Biochemist: The target is a MYND-type domain-containing protein from Colletotrichum.

Target sequence: MAATPAQGTSSPVSPAAALGFVAGFDNTETFPFFDKLDSDQGLAGTRFYDEPDDHWCLLAEICSVERFLRVRLVARDCEGRSFVIAFYPDAARAGDIDTARLQPGHTVAILYANQHFFLDGTDGVRVENLSACRVFPVGLGALFRIGADCCDYSGAGGERKKCHGCGREDVGLVRCGRCDFFYYCDKVCQEVGWKRKGHRLACRVVADPAFKALLTLPRVRGTDRFRFPT

Starting minibinder: MSPEAQFFLARGRKYLEMLIAEAKAMVPQTPEDREELAAIERRYLQRLLDAAEGSLDALEGILDDYRAEILAWVQERKAR

Co-folded model of the target and the binder:
């Protein structure tokens, strides 16, 4: 039934709240649709070079995966636009991507993605830097809902933390020890969170430091390029 | 030549032409400059033709090299 999430610490501040940069994924400046991406094949400057303090990440749901000579995905963004993602280096490399997570229904995130014109007539993204890429084991819609919940319940920016089960704003809340993000009044609220508020699906995703890092991306400032944590 | 290779070459040729047009729009050219750009385009068209029955990766690599050479050419003129 419910997983046995570890009892969290009594700390009043979550790691995400301590950073002060928790935002959802519906910000299209930071999480642009595929059709808004610059091409990587022209001579004119791209956003990556011309706007060096801009930070963005493409989010797309994997529809299919080929793993022969090159990992090649067909993916779809939240507007329903389908496109190819091709990885350069070869698929045989284990690299920075958890290849077990590359399957239909999971979400791929690509920092600083650009459009690429492939000779076979497909539009897509060519990934040269595997460390700019992460895969989350949920669909795109679920990822957006999880992000929204993180914003609503985080206490980021000095807001009081909220119980994920009942919404109560209280100082006696206990943090989930697995994801280190959501708080609960008691065991009843933990079960409500798990069964009815989506924590069962969300817990593993939110525990991933790469996911937490994406929640901070809209507030990142400066010209240093954002990277997923190792 | 296979129909697939003909399709890839047509798209590659279009790309070579588009990039030269973009370069010409970005910097003024002497007649010597225009001949230099034309020579680059001819070399890369020949490389595409020579590789036409090869892998898509080989053809994509030729286009990557072409873009790098044209970009360097433009940057050098802008620095003048």
């Amino acid at each position: 039934m419910a997983a046995t999430p570890a009892q969290g610490t009594s700390s009043p501040v979550s790691p995400a709240a301590a950073l002060g940069f928790v935002a959802g994924f519906d910000n299209t400046e930071t999480f642009p649709f595929f059709d808004k991406l610059d091409s990587d094949q022209g001579l004119a400057g791209t956003r990556f070079y011309d706007e060096p303090d801009d930070h963005w990440c493409l989010l797309a749901e994997i529809c299919s995966v080929e793993r022969f000579l090159r990992v090649r995905l067909v993916a779809r963004d939240c507007e329903g636009r389908s496109f190819v993602i091709a990885f350069y280096p070869d698929a045989a490399r284990a690299g920075d991507i958890d290849t077990a997570r590359l399957q239909p229904g999971h979400t791929v995130a690509i920092l600083y993605a650009n459009q690429h014109f492939f000779l076979d007539g497909t539009d897509g993204v060519r990934v040269e830097n595997l460390s700019a890429c992460r895969v989350f084991p949920v669909g795109l819609g679920a990822l957006f809902r999880i992000g929204a919940d993180c914003c609503d319940y985080s206490g980021a920016g000095g807001e009081r933390k909220k119980c994920h089960g009942c919404g109560r704003e209280d100082v006696g809340l206990v943090r989930c020890g697995r994801c280190d993000f959501f708080y609960y009044c008691d065991k009843v609220c933990q079960e409500v969170g798990w069964k009815r508020k989506g924590h069962r699906l969300a817990c593993r995703v939110v525990a991933d430091p790469a996911f937490k890092a994406l929640l901070t991306l809209p507030r990142v400032r400066g010209t240093d390029r954002f990277r997923f944590p190792t | 030549m296979s129909p697939e290779a003909q399709f890839f070459l047509a798209r590659g040729r279009k790309y070579l032409e588009m990039l030269i047009a973009e370069a010409k729009a970005m910097v003024p050219q002497t007649p010597e400059d225009r001949e230099e750009l034309a020579a680059i385009e001819r070399r890369y068209l020949q490389r595409l033709l020579d590789a036409a029955e090869g892998s898509l990766d080989a053809l994509e690599g030729i286009l990557d090299d072409y873009r790098a050479e044209i970009l360097a050419w433009v940057q050098e003129r802008k620095a003048r």

All structures and changes in binding here are predictions, not measurements.

What happens with Y15N+M26L+L56R in the binder?

Structural biologist: Y15 packs against target Q41 and hydrogen-bonds to its backbone, M26 touches target L43, and L56 meets target L119 and D120. Computed binding goes down sharply. No reliable pose emerges, so the cause is unclear.

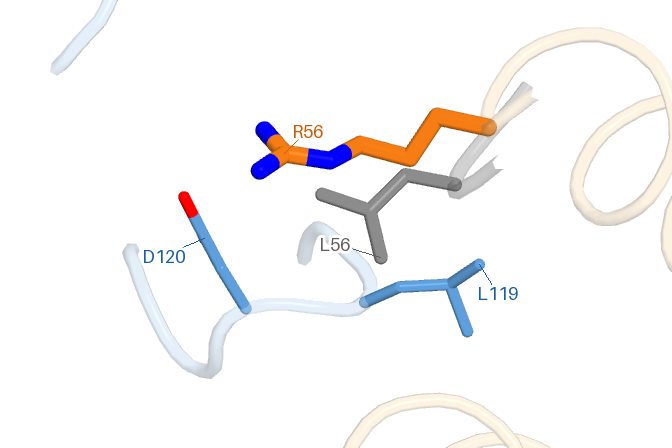
L56R near target L119 and D120, with the old side chain gray, the new one orange and target residues blue. Throughout, dashed lines are the polar contacts of just the one model drawn; some don't hold up in repeat predictions, and the text doesn't count them.

Biochemist: How about E22D+E60Q?

Structural biologist: E22 hydrogen-bonds to the backbone of target L43 and A44. E60 bonds to target H116 and the L119 backbone, and forms a salt bridge with R126. The mutant scores far below the start. Its placement is uncertain, but shortening one acid and neutralizing the other may weaken both attachments.

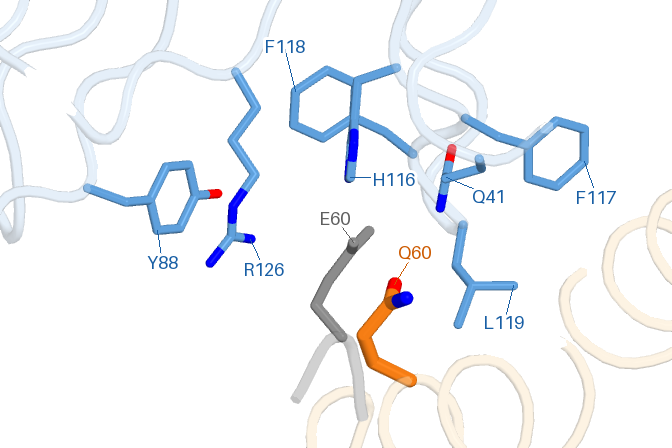
E60Q with target H116, L119 and R126.

Biochemist: And E22F+D64E?

Structural biologist: E22 holds that same target loop, while D64 pairs with target R126. The combination is predicted to be very damaging. There is no dependable pose, though phenylalanine cannot make glutamate's hydrogen bonds.

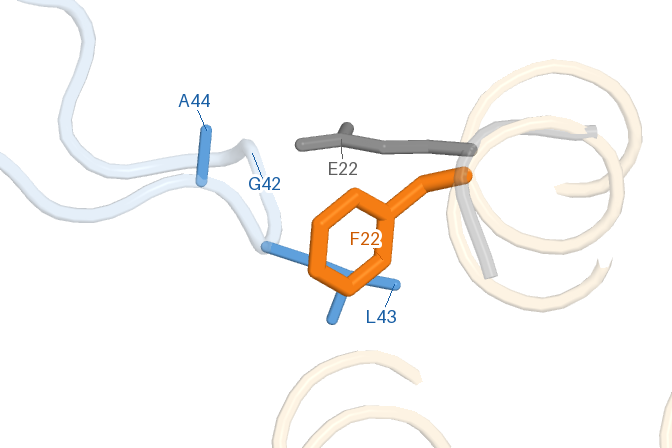
E22F overlaid on the starting pose, beside target G42, L43 and A44.

Biochemist: What does F8W+I70R do?

Structural biologist: F8 rests on target L119 and D120, and I70 on target L43. These swaps are expected to reduce affinity greatly. The model cannot settle the binder; extra bulk or a charge against leucine might be responsible.

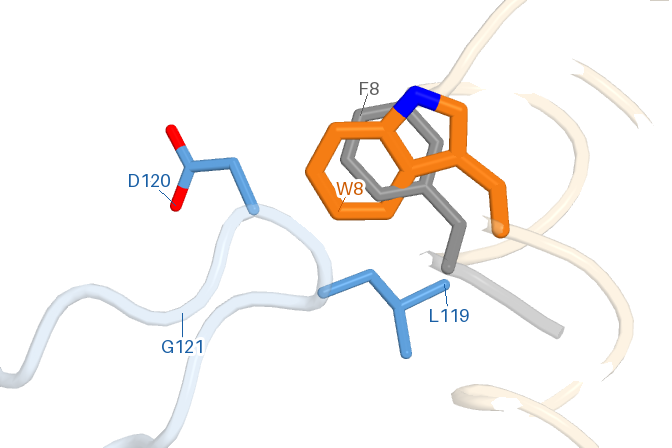
F8W with target L119, D120 and G121.

Biochemist: What about F8V+R67Q?

Structural biologist: F8 sits as before, and R67 packs on target Q41 and hydrogen-bonds to the D40 and G42 backbone. The mutant comes out ahead in the prediction and becomes the running best. V8 still touches target L119, though binder L59 no longer does. Q67 keeps arginine's bonds, so a neutral donor seems sufficient, but the contacts don't explain the gain.

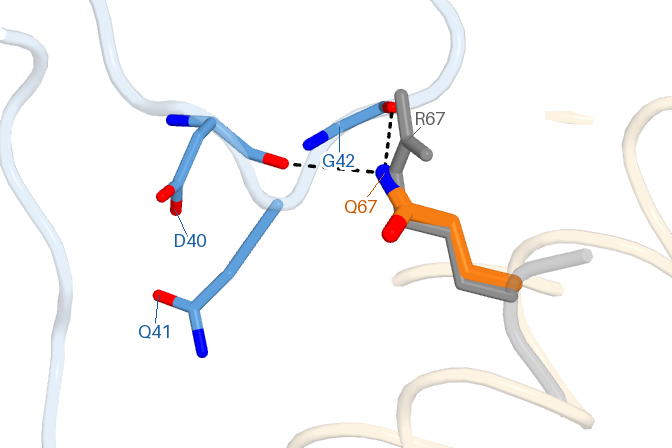
R67Q with target D40, Q41 and G42.

Biochemist: From there, E22D+Q67R?

Structural biologist: E22 and Q67 both hydrogen-bond to backbone in the target's D40 to A44 loop. Computed binding goes down. R67 retains those interactions, but D22 only packs on target L43, perhaps because the shorter acid struggles to reach the backbone.

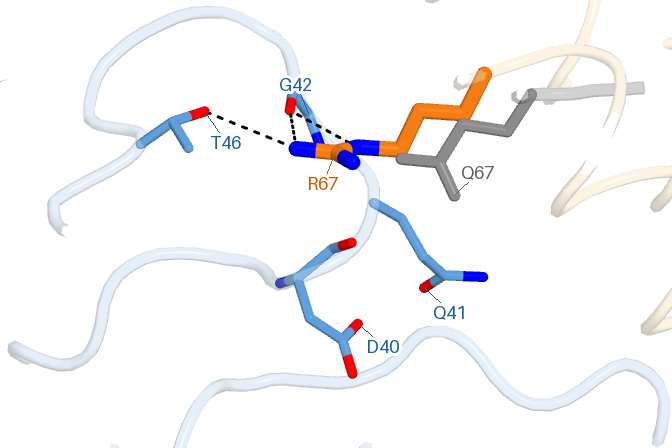
Q67R with target D40, Q41, G42 and T46.

Biochemist: How does R11E+L19K+M26F fare?

Structural biologist: R11 lies across target F117, L119 and G121, bonding to the F118 and L119 backbone. L19 and M26 both touch target L43. The mutant scores far below the running best, with no trustworthy pose. Glutamate cannot donate arginine's hydrogen bonds and lysine suits a greasy patch poorly, so either could contribute.

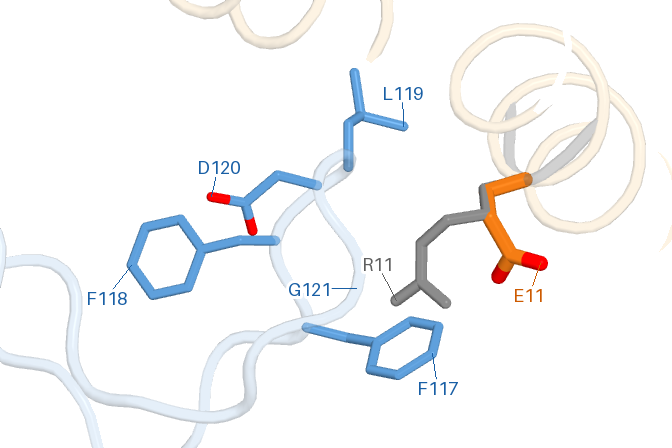
R11E overlaid on the earlier pose, beside target F117 through G121.

Biochemist: And G61R+A72E?

Structural biologist: Neither G61 nor A72 has a lasting target contact. The pair is expected to enhance affinity and is carried forward. R61 forms a salt bridge with target E128, despite lying near the like-charged R126, while E72 stays clear of the target. The bridge may help, as may replacing a flexible glycine within a helix, but neither swap appears alone.

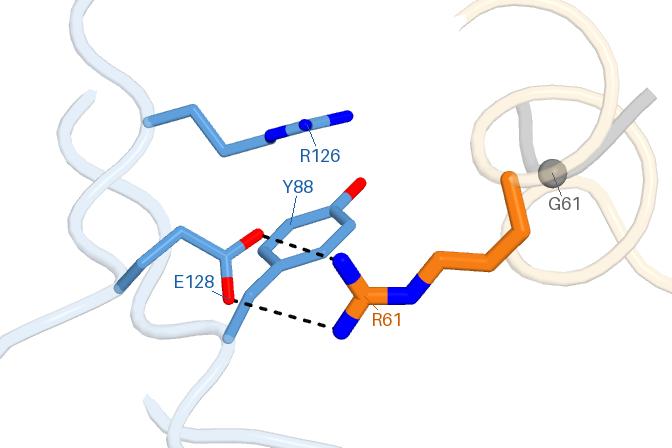
G61R with target Y88, R126 and E128.

Biochemist: What happens with E22D+A23V?

Structural biologist: E22 bonds to the backbone of target L43 and A44, and A23 just grazes L43. This mutant comes out behind in the prediction. D22 loses those bonds, V23 makes only a glancing contact, and binder I70 leaves L43. A looser hold on the loop is a plausible cause.

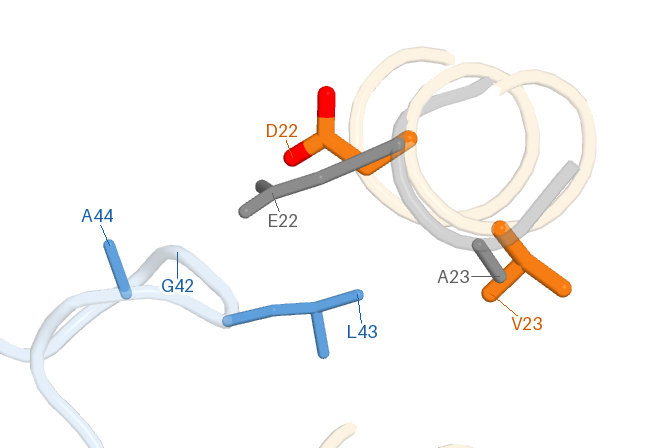
E22D+A23V with target G42, L43 and A44.

Biochemist: How about L19P+E60A?

Structural biologist: L19 packs on target G42 and L43, while E60 engages target H116, L119 and R126. Computed binding goes down steeply. The binder adopts another pose, with P19 brushing target L119 and A60 brushing L43. Proline probably distorts the first helix, and alanine cannot replace the acid's polar contacts.

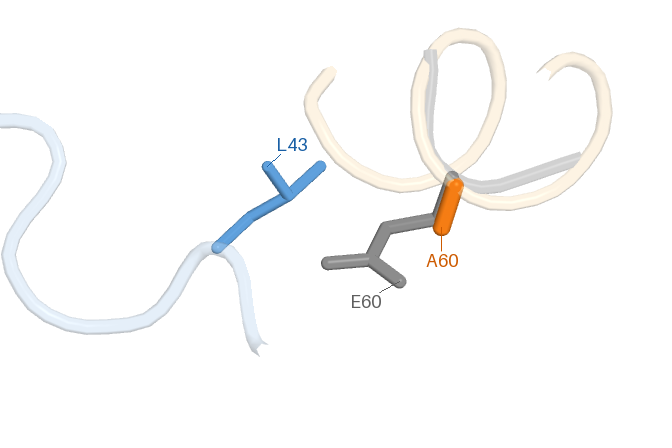
E60A near target L43, with the earlier binder superposed on the mutant.

Biochemist: What of E22W+M26I?

Structural biologist: Both original residues contact target L43, and E22 also bonds to the loop's backbone. The swaps are predicted to be severely damaging. No convincing pose results; as with phenylalanine, a large ring at 22 may fit this spot badly.

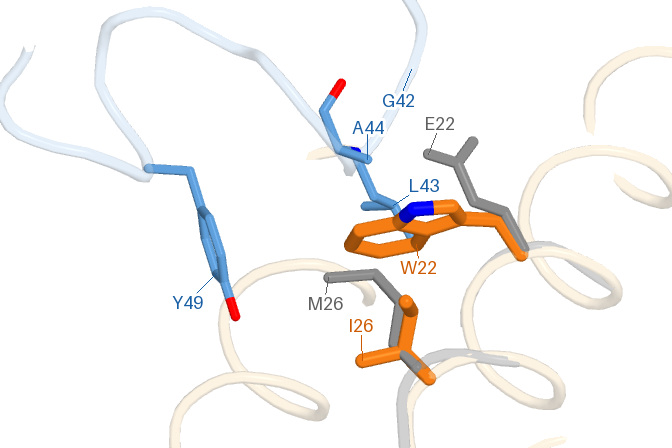
E22W+M26I overlaid on the earlier pose, beside target G42, L43, A44 and Y49.

Biochemist: And F7M+A23K+E60L?

Structural biologist: F7 lies on target D120 and G121, A23 skims target L43, and E60 bonds to target H116, L119 and R126. The mutant scores far below the running best. Its position is unresolved, though leucine at 60 could make none of those bonds.

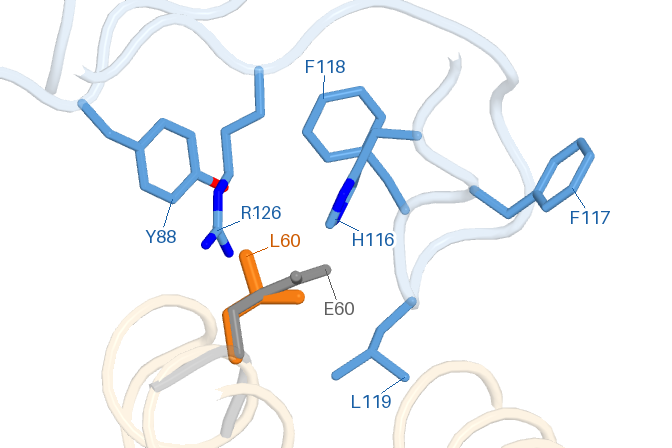
E60L overlaid on the earlier pose, beside target Y88, H116 and R126.

Biochemist: What does L19F+D64P do?

Structural biologist: L19 sits against target G42 and L43; D64 pairs with target R126 and is near the like-charged E128. The swaps are expected to reduce affinity. The pose changes, putting F19 on target L119 and leaving P64 without a steady partner. Proline removes the salt bridge and may kink the third helix.

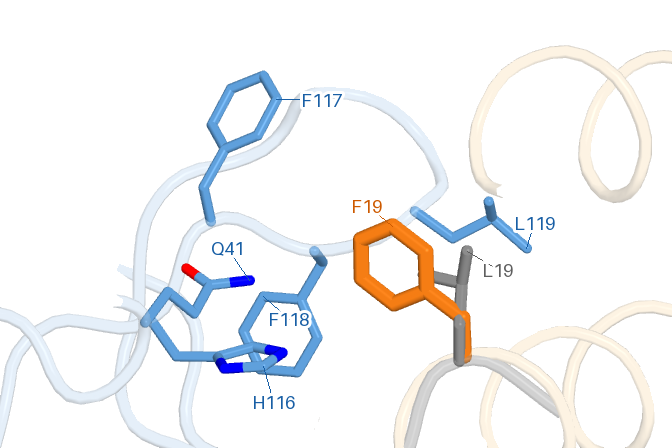
L19F near target Q41, F117 and L119, with the earlier binder superposed on the mutant.

Biochemist: How does Y15I+E22D+A23V fare?

Structural biologist: Y15 packs on target Q41 and bonds to its backbone, E22 holds the neighboring loop residues, and A23 grazes target L43. The mutant is predicted to be advantageous and becomes the running best. Since E22D+A23V alone falls behind on the same parent, Y15I makes the difference in this context.

I15 touches target F117 as well as Q41, and D22 reaches the L43 backbone. Binder R11 trades its bond to target L119 for one to the T122 backbone, packs on F118 and gains a salt bridge with D123. Binder F7 loses target D120, and binder E60 its bond to H116. The smaller side chain at 15 may let the helix settle differently.

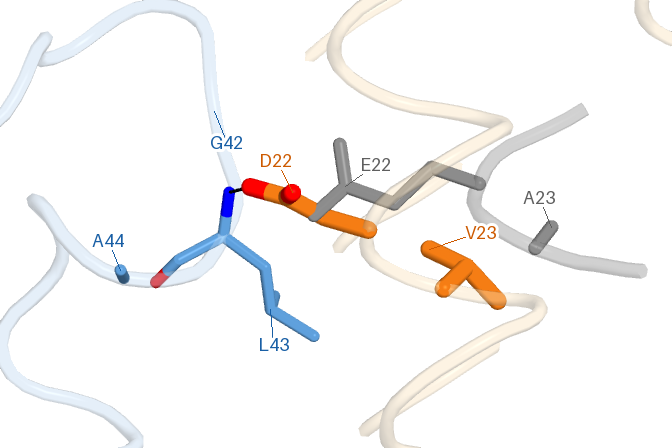
E22D+A23V beside target G42, L43 and A44.

Biochemist: What about L19M+D64A?

Structural biologist: L19 still covers target G42 and L43, and D64 pairs with target R126. The mutant comes out far behind in the prediction. The binder shifts, with M19 only brushing target Q41 and L119, and A64 making no stable contact. Alanine suits helices, so the lost bridge or altered packing at 19 seems likelier than a kink.

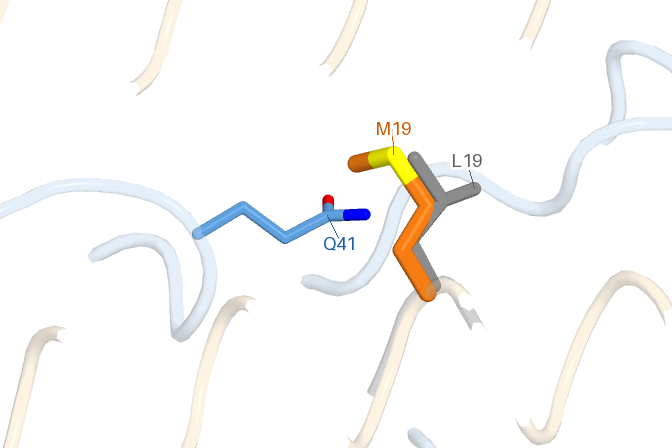
L19M near target Q41, with the earlier binder superposed on the mutant.

Biochemist: And V27G+E60Q?

Structural biologist: V27, in a binder loop, lightly touches target L43 and Y49. E60 now packs against and hydrogen-bonds to target Y88. Computed binding goes down. G27 loses contact, binder M26 leaves Y49, and Q60 merely skims target H116, L119 and R126. A floppier loop and the missing Y88 bond could both matter.

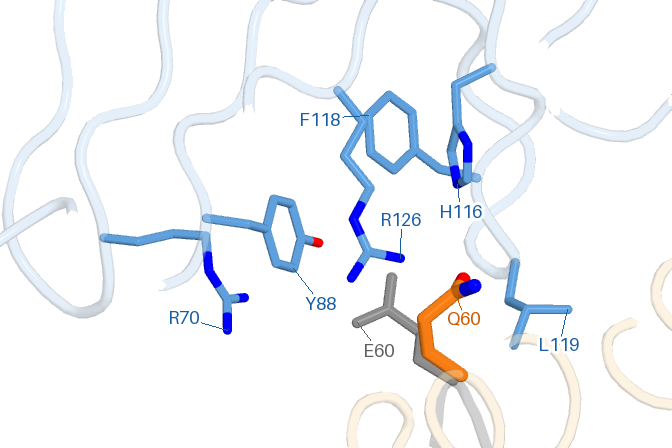
E60Q with target Y88, H116, L119 and R126.

Biochemist: Which design is best overall?

Structural biologist: The one carrying F8V+Y15I+E22D+A23V+G61R+R67Q+A72E. It scores far above the start, with a confidently predicted interface.

Final sequence: MSPEAQFVLARGRKILEMLIADVKAMVPQTPEDREELAAIERRYLQRLLDAAEGSLDALERILDDYQAEILEWVQERKAR

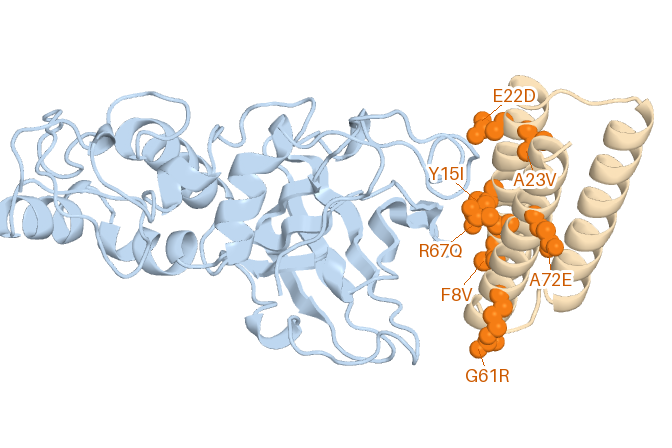
The final complex, with the target pale blue, the binder pale orange and side chains that differ from the start as orange spheres.

Biochemist: What does this target want from a binder?

Structural biologist: The predictions favor covering two patches. Around target F117 to D123, they favor arginine at binder position 11 for backbone bonds and a salt bridge, with hydrophobic support from F7, V8, I15, M18 and L63. At the target's D40 to L43 loop, they favor binder L19 and M26 for packing, plus an acid at 22 and glutamine at 67 for backbone bonds. Aspartate at 22 comes out ahead only alongside I15.

Binder acids D57, E60 and D64 meet target R70, Y88 and R126, respectively, while binder L71 touches target T46, and binder V74, Q75 and K78 rest on target F48. Binder R61 and E72 are favored as a pair, although neither is among the final design's main contacts.

The predictions argue against aromatic rings at 22, prolines within the helices, removing the acids at 60 or 64, and replacing R11 or L19. Those swaps all come in combinations, so their individual costs remain uncertain.